Engineer: The target is an acyl carrier protein from Bradyrhizobium: MTDVRQGIVDIIKKVVKSASPVGQDADKSLLAGDLDSLDFASVLMAIEDEFDVSLQDVEIDDINTINKLADHVVRTKKTN

The starting nanobody, with residues numbered straight along the chain: EVQLVESGGGLVQAGGSLRLSCVASGIILRRSVNAWYRQPPGNERDWVATIAYGMIKYADSVKGRFTVSRDNAKNTLYLQMNSLEPEDTATYYCWDKRHNIWGQGTLVTVSS

Predicted complex (target, then binder):
Amino acid sequence: MTDVRQGIVDIIKKVVKSASPVGQDADKSLLAGDLDSLDFASVLMAIEDEFDVSLQDVEIDDINTINKLADHVVRTKKTN
Amino acid sequence: EVQLVESGGGLVQAGGSLRLSCVASGIILRRSVNAWYRQPPGNERDWVATIAYGMIKYADSVKGRFTVSRDNAKNTLYLQMNSLEPEDTATYYCWDKRHNIWGQGTLVTVSS
């Protein structure tokens, strides 16, 4: 969990050009804050590559926060 | 080989409709961020629409008139253009962000 969560935070920092306070509230919706939908999609693509998981068929509401993303990645990796 | 091929462009009168297609080979569109761009004659390439993961976004100039969609079975990206205006005249390109590839473009001419 910790490595996955930090990896997600690092990806967001690299992809998002606006240097917002990413990681301060891991339960805040990324789409309600400073991320536009194009940047969010780019983050999801990078997460898929980093952790070798698929996010294609997952409801956006289930992965729209750092904690939800981390939980999903951890659950998906455990089933491998 | 990896390529994107646009089609469906042509000459249409103002108020008309066209449907553009972008067929992908060698890549899977749904694993990527896909977009339509257009280049009006003598101008720079402008963003039109993006589709990724179930999120869709449009440029303000085309909202309500254009609809982007994707057919995963055909590995094809579509742009439905309604209520066309002369200002929509441009070469339309599809783009795949993951591979950073563009199609060759399809010309849309809207006459008044």

Analyst: Every structure and binding effect discussed here is a computational prediction, with nothing measured.

Engineer: Does changing the nanobody's Tyr53 to Phe in CDR2 and Lys97 to Met in CDR3 make it a better or a worse binder?

Analyst: Neither; predicted binding stays comparable, so the starting design is kept. The changes remove a hydroxyl and a positive charge, but neither design has a reliable placement on the target, so there are no contacts to compare.

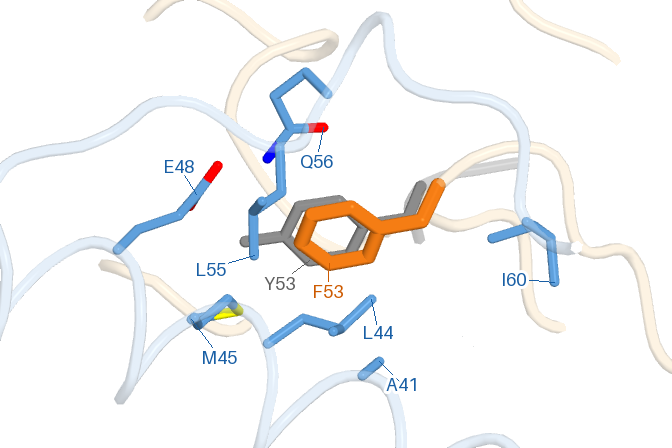
Tyr53 to Phe near the target's Leu44, Met45 and Glu48, with the old side chain gray, the new one orange and target residues blue. Each close-up shows one of several predicted models, with close polar atoms joined by dashes; the description keeps to bonds found in a majority of the models.

Engineer: Should Arg31 to Val in CDR1, with Ala52 to Trp in CDR2, be avoided?

Analyst: Yes, predicted binding drops. The pair trades a charge for a hydrophobic group and adds a bulky ring. The binding position remains uncertain, so contacts cannot explain the loss.

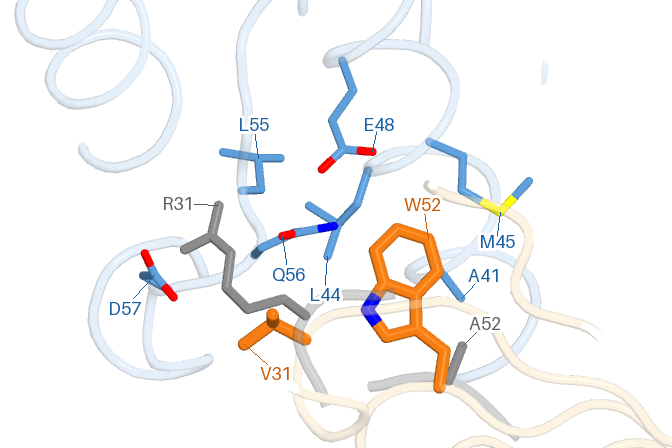
Arg31 to Val and Ala52 to Trp near the target's Ala41, Met45 and Gln56, with the old binder laid onto the new pose.

Engineer: Should Gly54 to Lys in CDR2, with Lys97 to Met, go into affinity maturation?

Analyst: Yes; the pair is predicted to boost binding, and this becomes the best design so far. A credible complex now emerges. Lys54 lies against the target's Asp57 and Glu59, forming a salt bridge with Glu59, while Met97 rests on the target's Leu38 and Met45. A positive charge plausibly suits that acidic loop, and a flexible nonpolar side chain suits the hydrophobic helix surface.

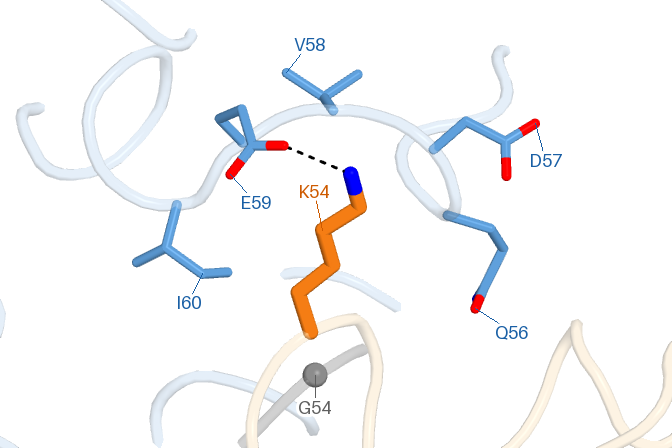
Gly54 to Lys beside the target's Asp57, Val58 and Glu59.

Engineer: Is the nanobody a worse binder after Ser32 to Gly in CDR1 and Ala52 to Ser?

Analyst: Yes, it is predicted to bind worse. Beforehand, Ser32 only grazes the target's Met45 and Gln56, and Ala52 its Ala41. Afterwards the placement is unreliable. Such light contacts explain little, and either change could be responsible.

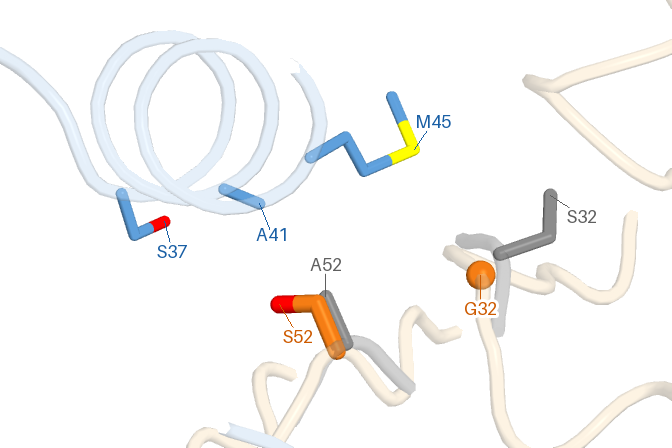
Ser32 to Gly and Ala52 to Ser, with the target's Ser37, Ala41 and Met45.

Engineer: How does Ser32 to Gln with Tyr53 to Lys stack up against the best design so far?

Analyst: Far behind in predicted binding, with no dependable pose. The nanobody's Tyr53 ring had nestled among the target's Ala41, Leu44, Met45, Glu48, Leu55 and Gln56, hydrogen bonding to Glu48 and the Met45 backbone. A slender, charged lysine probably fills that largely hydrophobic site poorly, though the larger residue at 32 may also contribute.

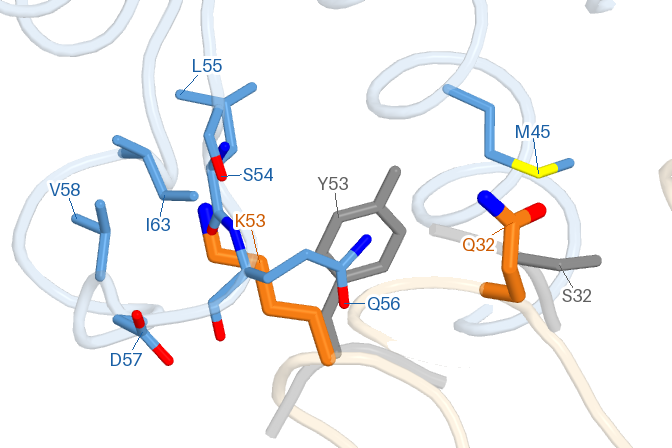
Tyr53 to Lys and Ser32 to Gln near the target's Met45, Leu55 and Gln56, with the variant laid onto the earlier design's pose.

Engineer: Do Tyr53 to Phe and Lys57 to Asp, both in CDR2, make a better or a worse binder?

Analyst: A better one in the prediction, and both are carried forward. Phe53 gives up tyrosine's hydrogen bonds but keeps the same neighbors. Where Lys57 only brushed the target's Ser37, the nanobody's new Asp57 sits against it and forms a hydrogen bond. Ser37 lies at the start of a helix, where a negative charge is often welcome. The gain comes despite the nanobody's Arg30 losing a backbone hydrogen bond to the target's Gln56, and its Val33 losing contact with Met45.

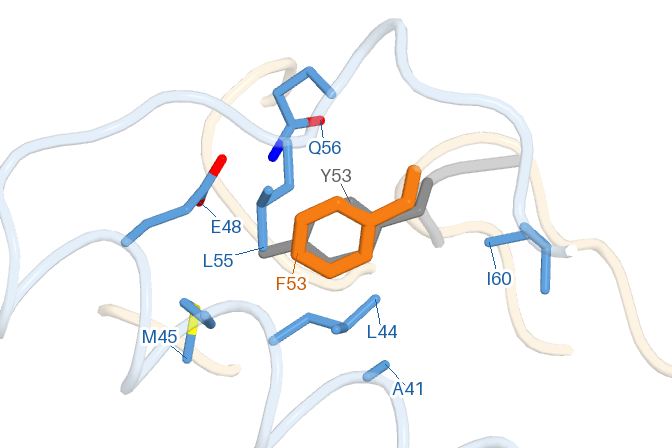
Tyr53 to Phe among the target's Ala41, Leu44, Met45 and Leu55.

Engineer: Should we avoid the nanobody's Asp57 to Ser together with Arg98 to His in CDR3?

Analyst: Yes, binding is expected to fall. Ser57 still hydrogen bonds to the target's Ser37 but fits less closely. His98 stays against the target's Met45 yet loses arginine's salt bridges to Glu48 and Asp49, presumably because it is shorter and mostly uncharged. Renewed contact between the nanobody's Val33 and Met45 does not make up the difference.

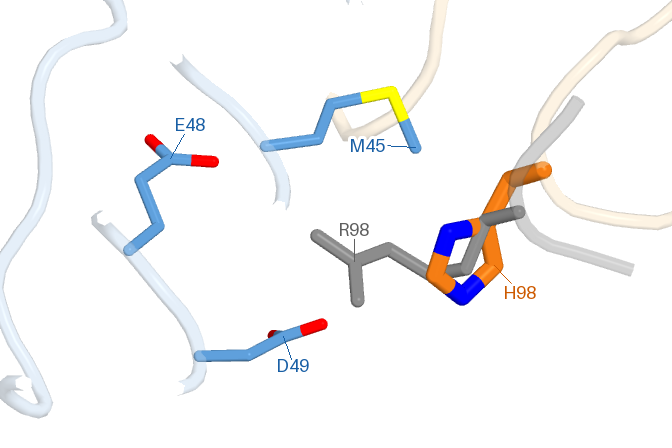
Arg98 to His beside the target's Met45, Glu48 and Asp49.

Engineer: Does Arg31 to Lys belong in affinity maturation?

Analyst: It is optional; predicted binding seems unaffected, and Arg31 stays. Arginine skims the target's Met45, Glu48 and Gln56, while lysine skims Met45 and Gln56. The nanobody's Arg30 regains its backbone hydrogen bond to Gln56 without evident benefit. This looks like a conservative swap at the interface's edge.

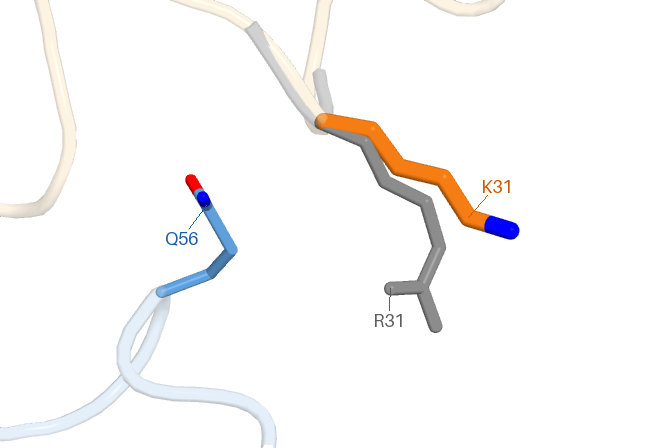
Arg31 to Lys near the target's Gln56.

Engineer: Is binding worse after Ala52 to Met and Lys54 to His?

Analyst: Yes, the prediction is far worse, and the pose becomes uncertain. Histidine is a poor substitute for lysine's charge in the salt bridge to the target's Glu59. Methionine may also crowd the spot where alanine just reaches the target's Ala41. The two effects cannot be separated.

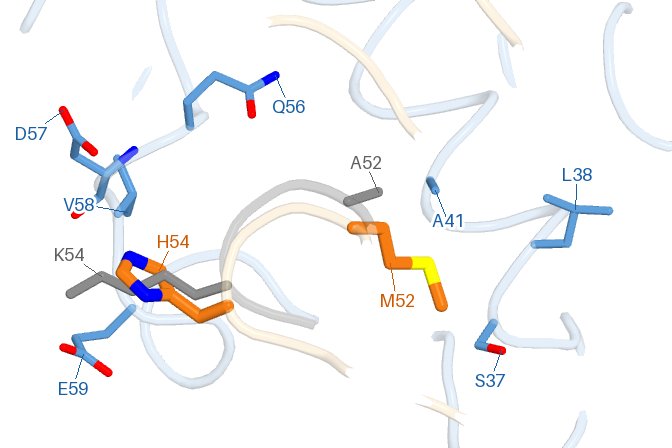
Lys54 to His and Ala52 to Met, with the target's Ala41, Asp57 and Glu59.

Engineer: How does Lys54 to Gly with Met97 to Gly compare with the best design so far?

Analyst: It falls behind in modelled binding. Neither glycine keeps a lasting contact, so the salt bridge to the target's Glu59 goes, as does methionine's cover over Leu38, Ser42 and Met45. The nanobody's Asp57 also lets go of the target's Ser37, although Arg30 recovers its backbone bond to Gln56. Removing both side chains appears to loosen the interface beyond the changed positions.

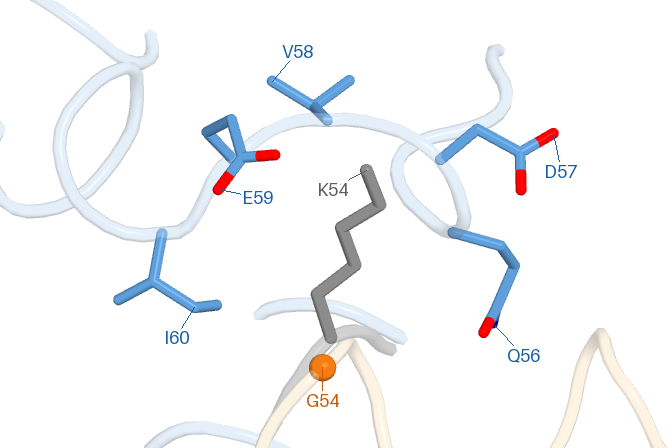
Lys54 to Gly beside the target's Asp57, Val58 and Glu59.

Engineer: Do Arg30 to Lys and Arg31 to Gln, in CDR1, make the binder better or worse?

Analyst: Neither; computed binding is comparable, so both arginines stay. Arg30 only brushed the target's Gln56, whereas Lys30 forms a salt bridge with the target's Asp57. Gln31 remains in light contact with Glu48 and Gln56. An exposed salt bridge may add little because water competes for both charges.

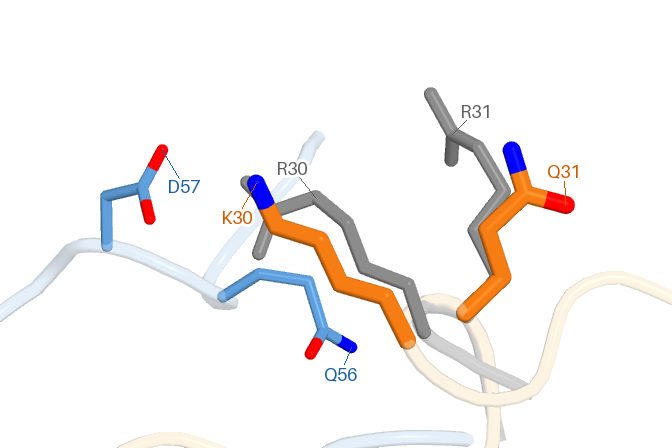
Arg31 to Gln and Arg30 to Lys near the target's Gln56 and Asp57.

Engineer: Should Thr50 to Val in CDR2 be avoided?

Analyst: No, it boosts predicted binding and joins the best design so far. Threonine hardly reaches the target's Leu38, but valine sits firmly against it, and the nanobody's framework Trp47 now does too. Valine has nearly the same shape, with a methyl in place of the hydroxyl, so it likely offers the leucine a more continuous nonpolar surface.

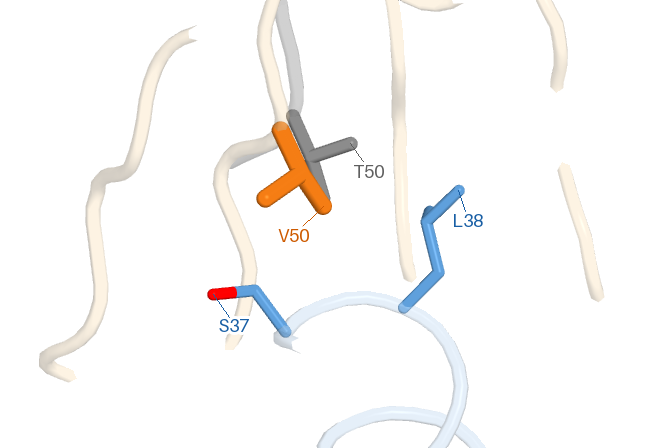
Thr50 to Val beside the target's Ser37 and Leu38.

Engineer: Should the nanobody's Asp57 to Ser and Arg98 to Asn go into affinity maturation?

Analyst: No; they are predicted to undermine binding severely, leaving no trustworthy pose. Aspartate had held the target's Ser37, while arginine lay along Met45 and paired with Asp49. Both replacements are short and neutral, and asparagine can supply neither arginine's reach nor its charge.

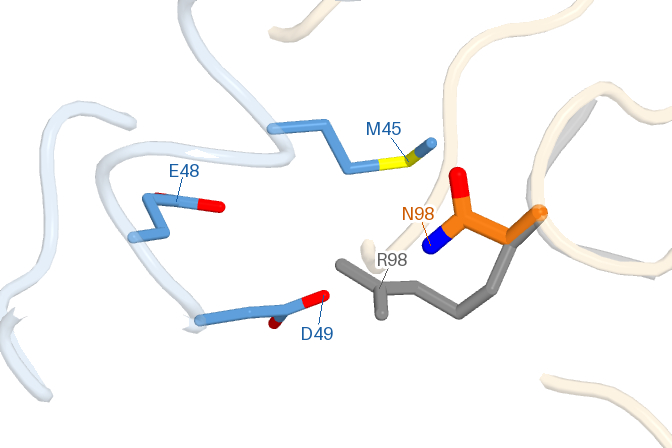
Arg98 to Asn near the target's Met45, Glu48 and Asp49, with the variant laid onto the earlier design's pose.

Engineer: Is the nanobody a worse binder with its Asp57 to Glu and Arg98 to Tyr?

Analyst: Yes, far worse by prediction, and its placement is unresolved. Glutamate keeps the charge but may be too long for the fit at the target's Ser37. Tyrosine offers bulk but cannot form the salt bridge to Asp49. Every replacement of Arg98 has come with a change at 57, so the blame cannot be divided.

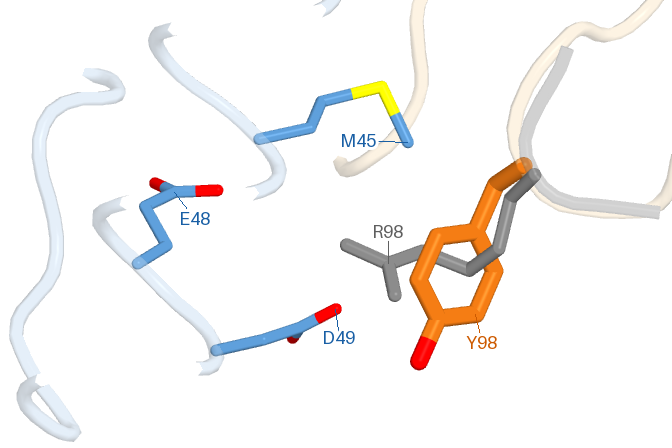
Arg98 to Tyr beside the target's Met45, Glu48 and Asp49.

Engineer: Where does the nanobody's Asp57 to Phe with Met97 to Ile stand against the best design so far?

Analyst: Far behind in predicted binding. Phe57 touches the target's Ser37 without the hydrogen bond. Met97 had pressed against Ser42 and Met45, whereas branched Ile97 only skims Leu38 and Met45. The nanobody's Trp47 also leaves Leu38 and its Met55 leaves Ser37, though Val33 gains contact with Met45. Hydrophobic character seems insufficient without the matching shape.

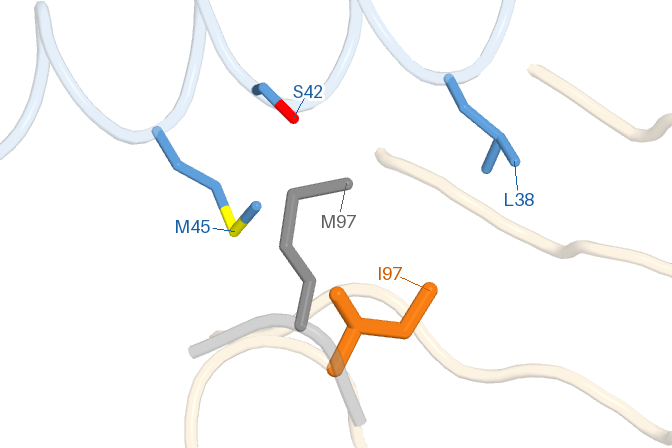
Met97 to Ile beside the target's Leu38, Ser42 and Met45.

Engineer: Does Ser32 to Gly on its own give a better or a worse binder?

Analyst: A better one, the prediction says, and it is carried forward. Neither residue touches the target consistently, so contacts do not explain the gain; glycine may let CDR1 take a more favorable shape. This casts suspicion on Ala52 to Ser in the earlier pairing, although the rest of the design has since changed.

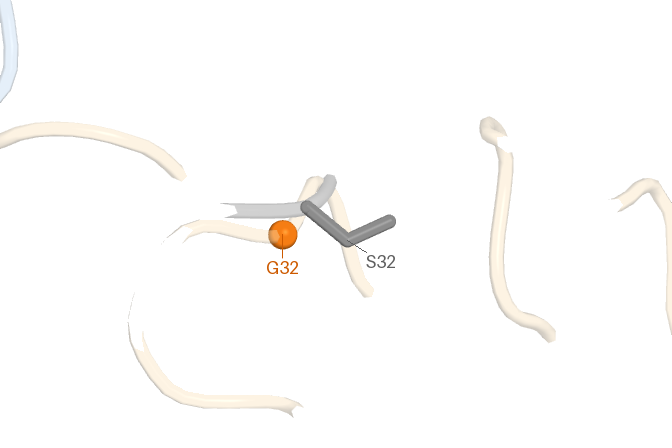
Ser32 to Gly, with no target residue close enough to be drawn.

Engineer: Should Phe53 to Tyr be avoided?

Analyst: Not necessarily; it is predicted to be neutral, and Phe53 stays. Tyrosine restores hydrogen bonds to the target's Glu48 and Met45 backbone but loses close packing with Ala41 and Met45, which may be an even trade. This hints that the earlier gain with Phe53 owed more to its partner, Lys57 to Asp.

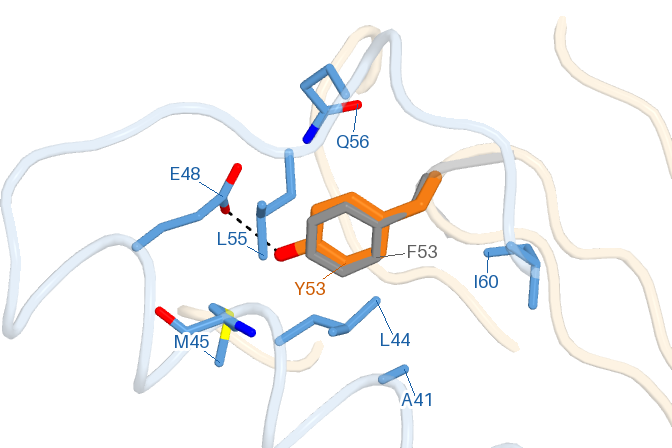
Phe53 to Tyr among the target's Leu44, Met45, Glu48 and Leu55.

Engineer: Should the nanobody's Lys54 to Gly and Asp57 to Glu go into affinity maturation?

Analyst: No; predicted binding drops sharply, and no pose is convincing. Glycine removes the side chain that lay along the target's Asp57, Val58 and Glu59 and made the salt bridge. Glutamate may meanwhile disturb the hydrogen bond to the target's Ser37, so two polar anchors are probably compromised together.

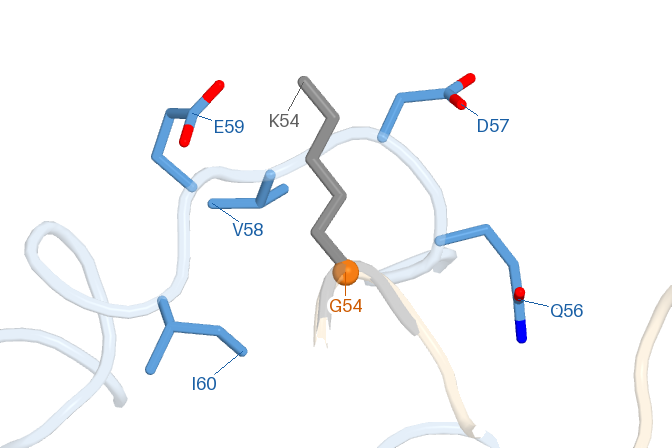
Lys54 to Gly beside the target's Asp57, Val58 and Glu59.

Engineer: Which design is best overall?

Analyst: The one carrying Ser32 to Gly, Thr50 to Val, Tyr53 to Phe, Gly54 to Lys, Lys57 to Asp and Lys97 to Met. It is predicted to bind far better than the start, with a confidently modelled interface.

Its sequence is: EVQLVESGGGLVQAGGSLRLSCVASGIILRRGVNAWYRQPPGNERDWVAVIAFKMIDYADSVKGRFTVSRDNAKNTLYLQMNSLEPEDTATYYCWDMRHNIWGQGTLVTVSS

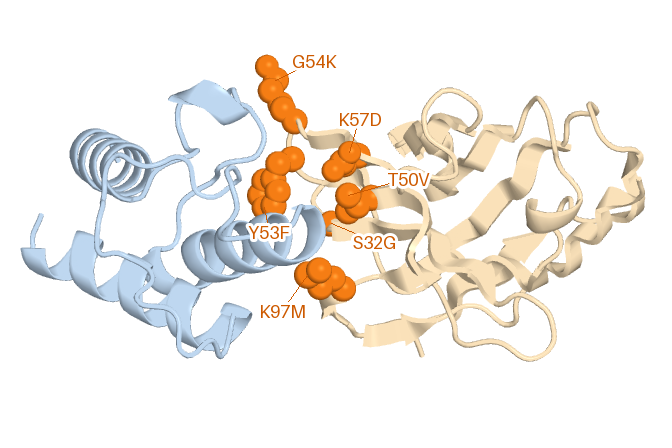
The whole final complex, with the target pale blue, the binder pale orange and side chains that differ from the start as orange spheres.

Engineer: What does this target want from a binder?

Analyst: The predictions favor nonpolar cover over its helical face. An aromatic ring at nanobody position 53, either Phe or Tyr, fills the site around the target's Leu44 and Leu55. Val50 and Trp47 meet the target's Leu38, and flexible Met97 spans Leu38, Ser42 and Met45. The nanobody's Val33 adds contact with Ala41 and Met45, and its Met55 with Ser37, Phe40 and Ile60.

Around that core, they favor long positive side chains facing acidic residues, with Lys54 for the target's Glu59 and Arg98 for its Asp49, plus a short aspartate at nanobody position 57 for the target's Ser37. In CDR1, glycine is preferred at 32, while 30 and 31 tolerate the polar swaps tried.

They disfavor removing those charges, lengthening the aspartate, putting lysine in place of the ring, or replacing Ala52 or Met97. Those warnings all come from paired changes, so each is less certain for a single position.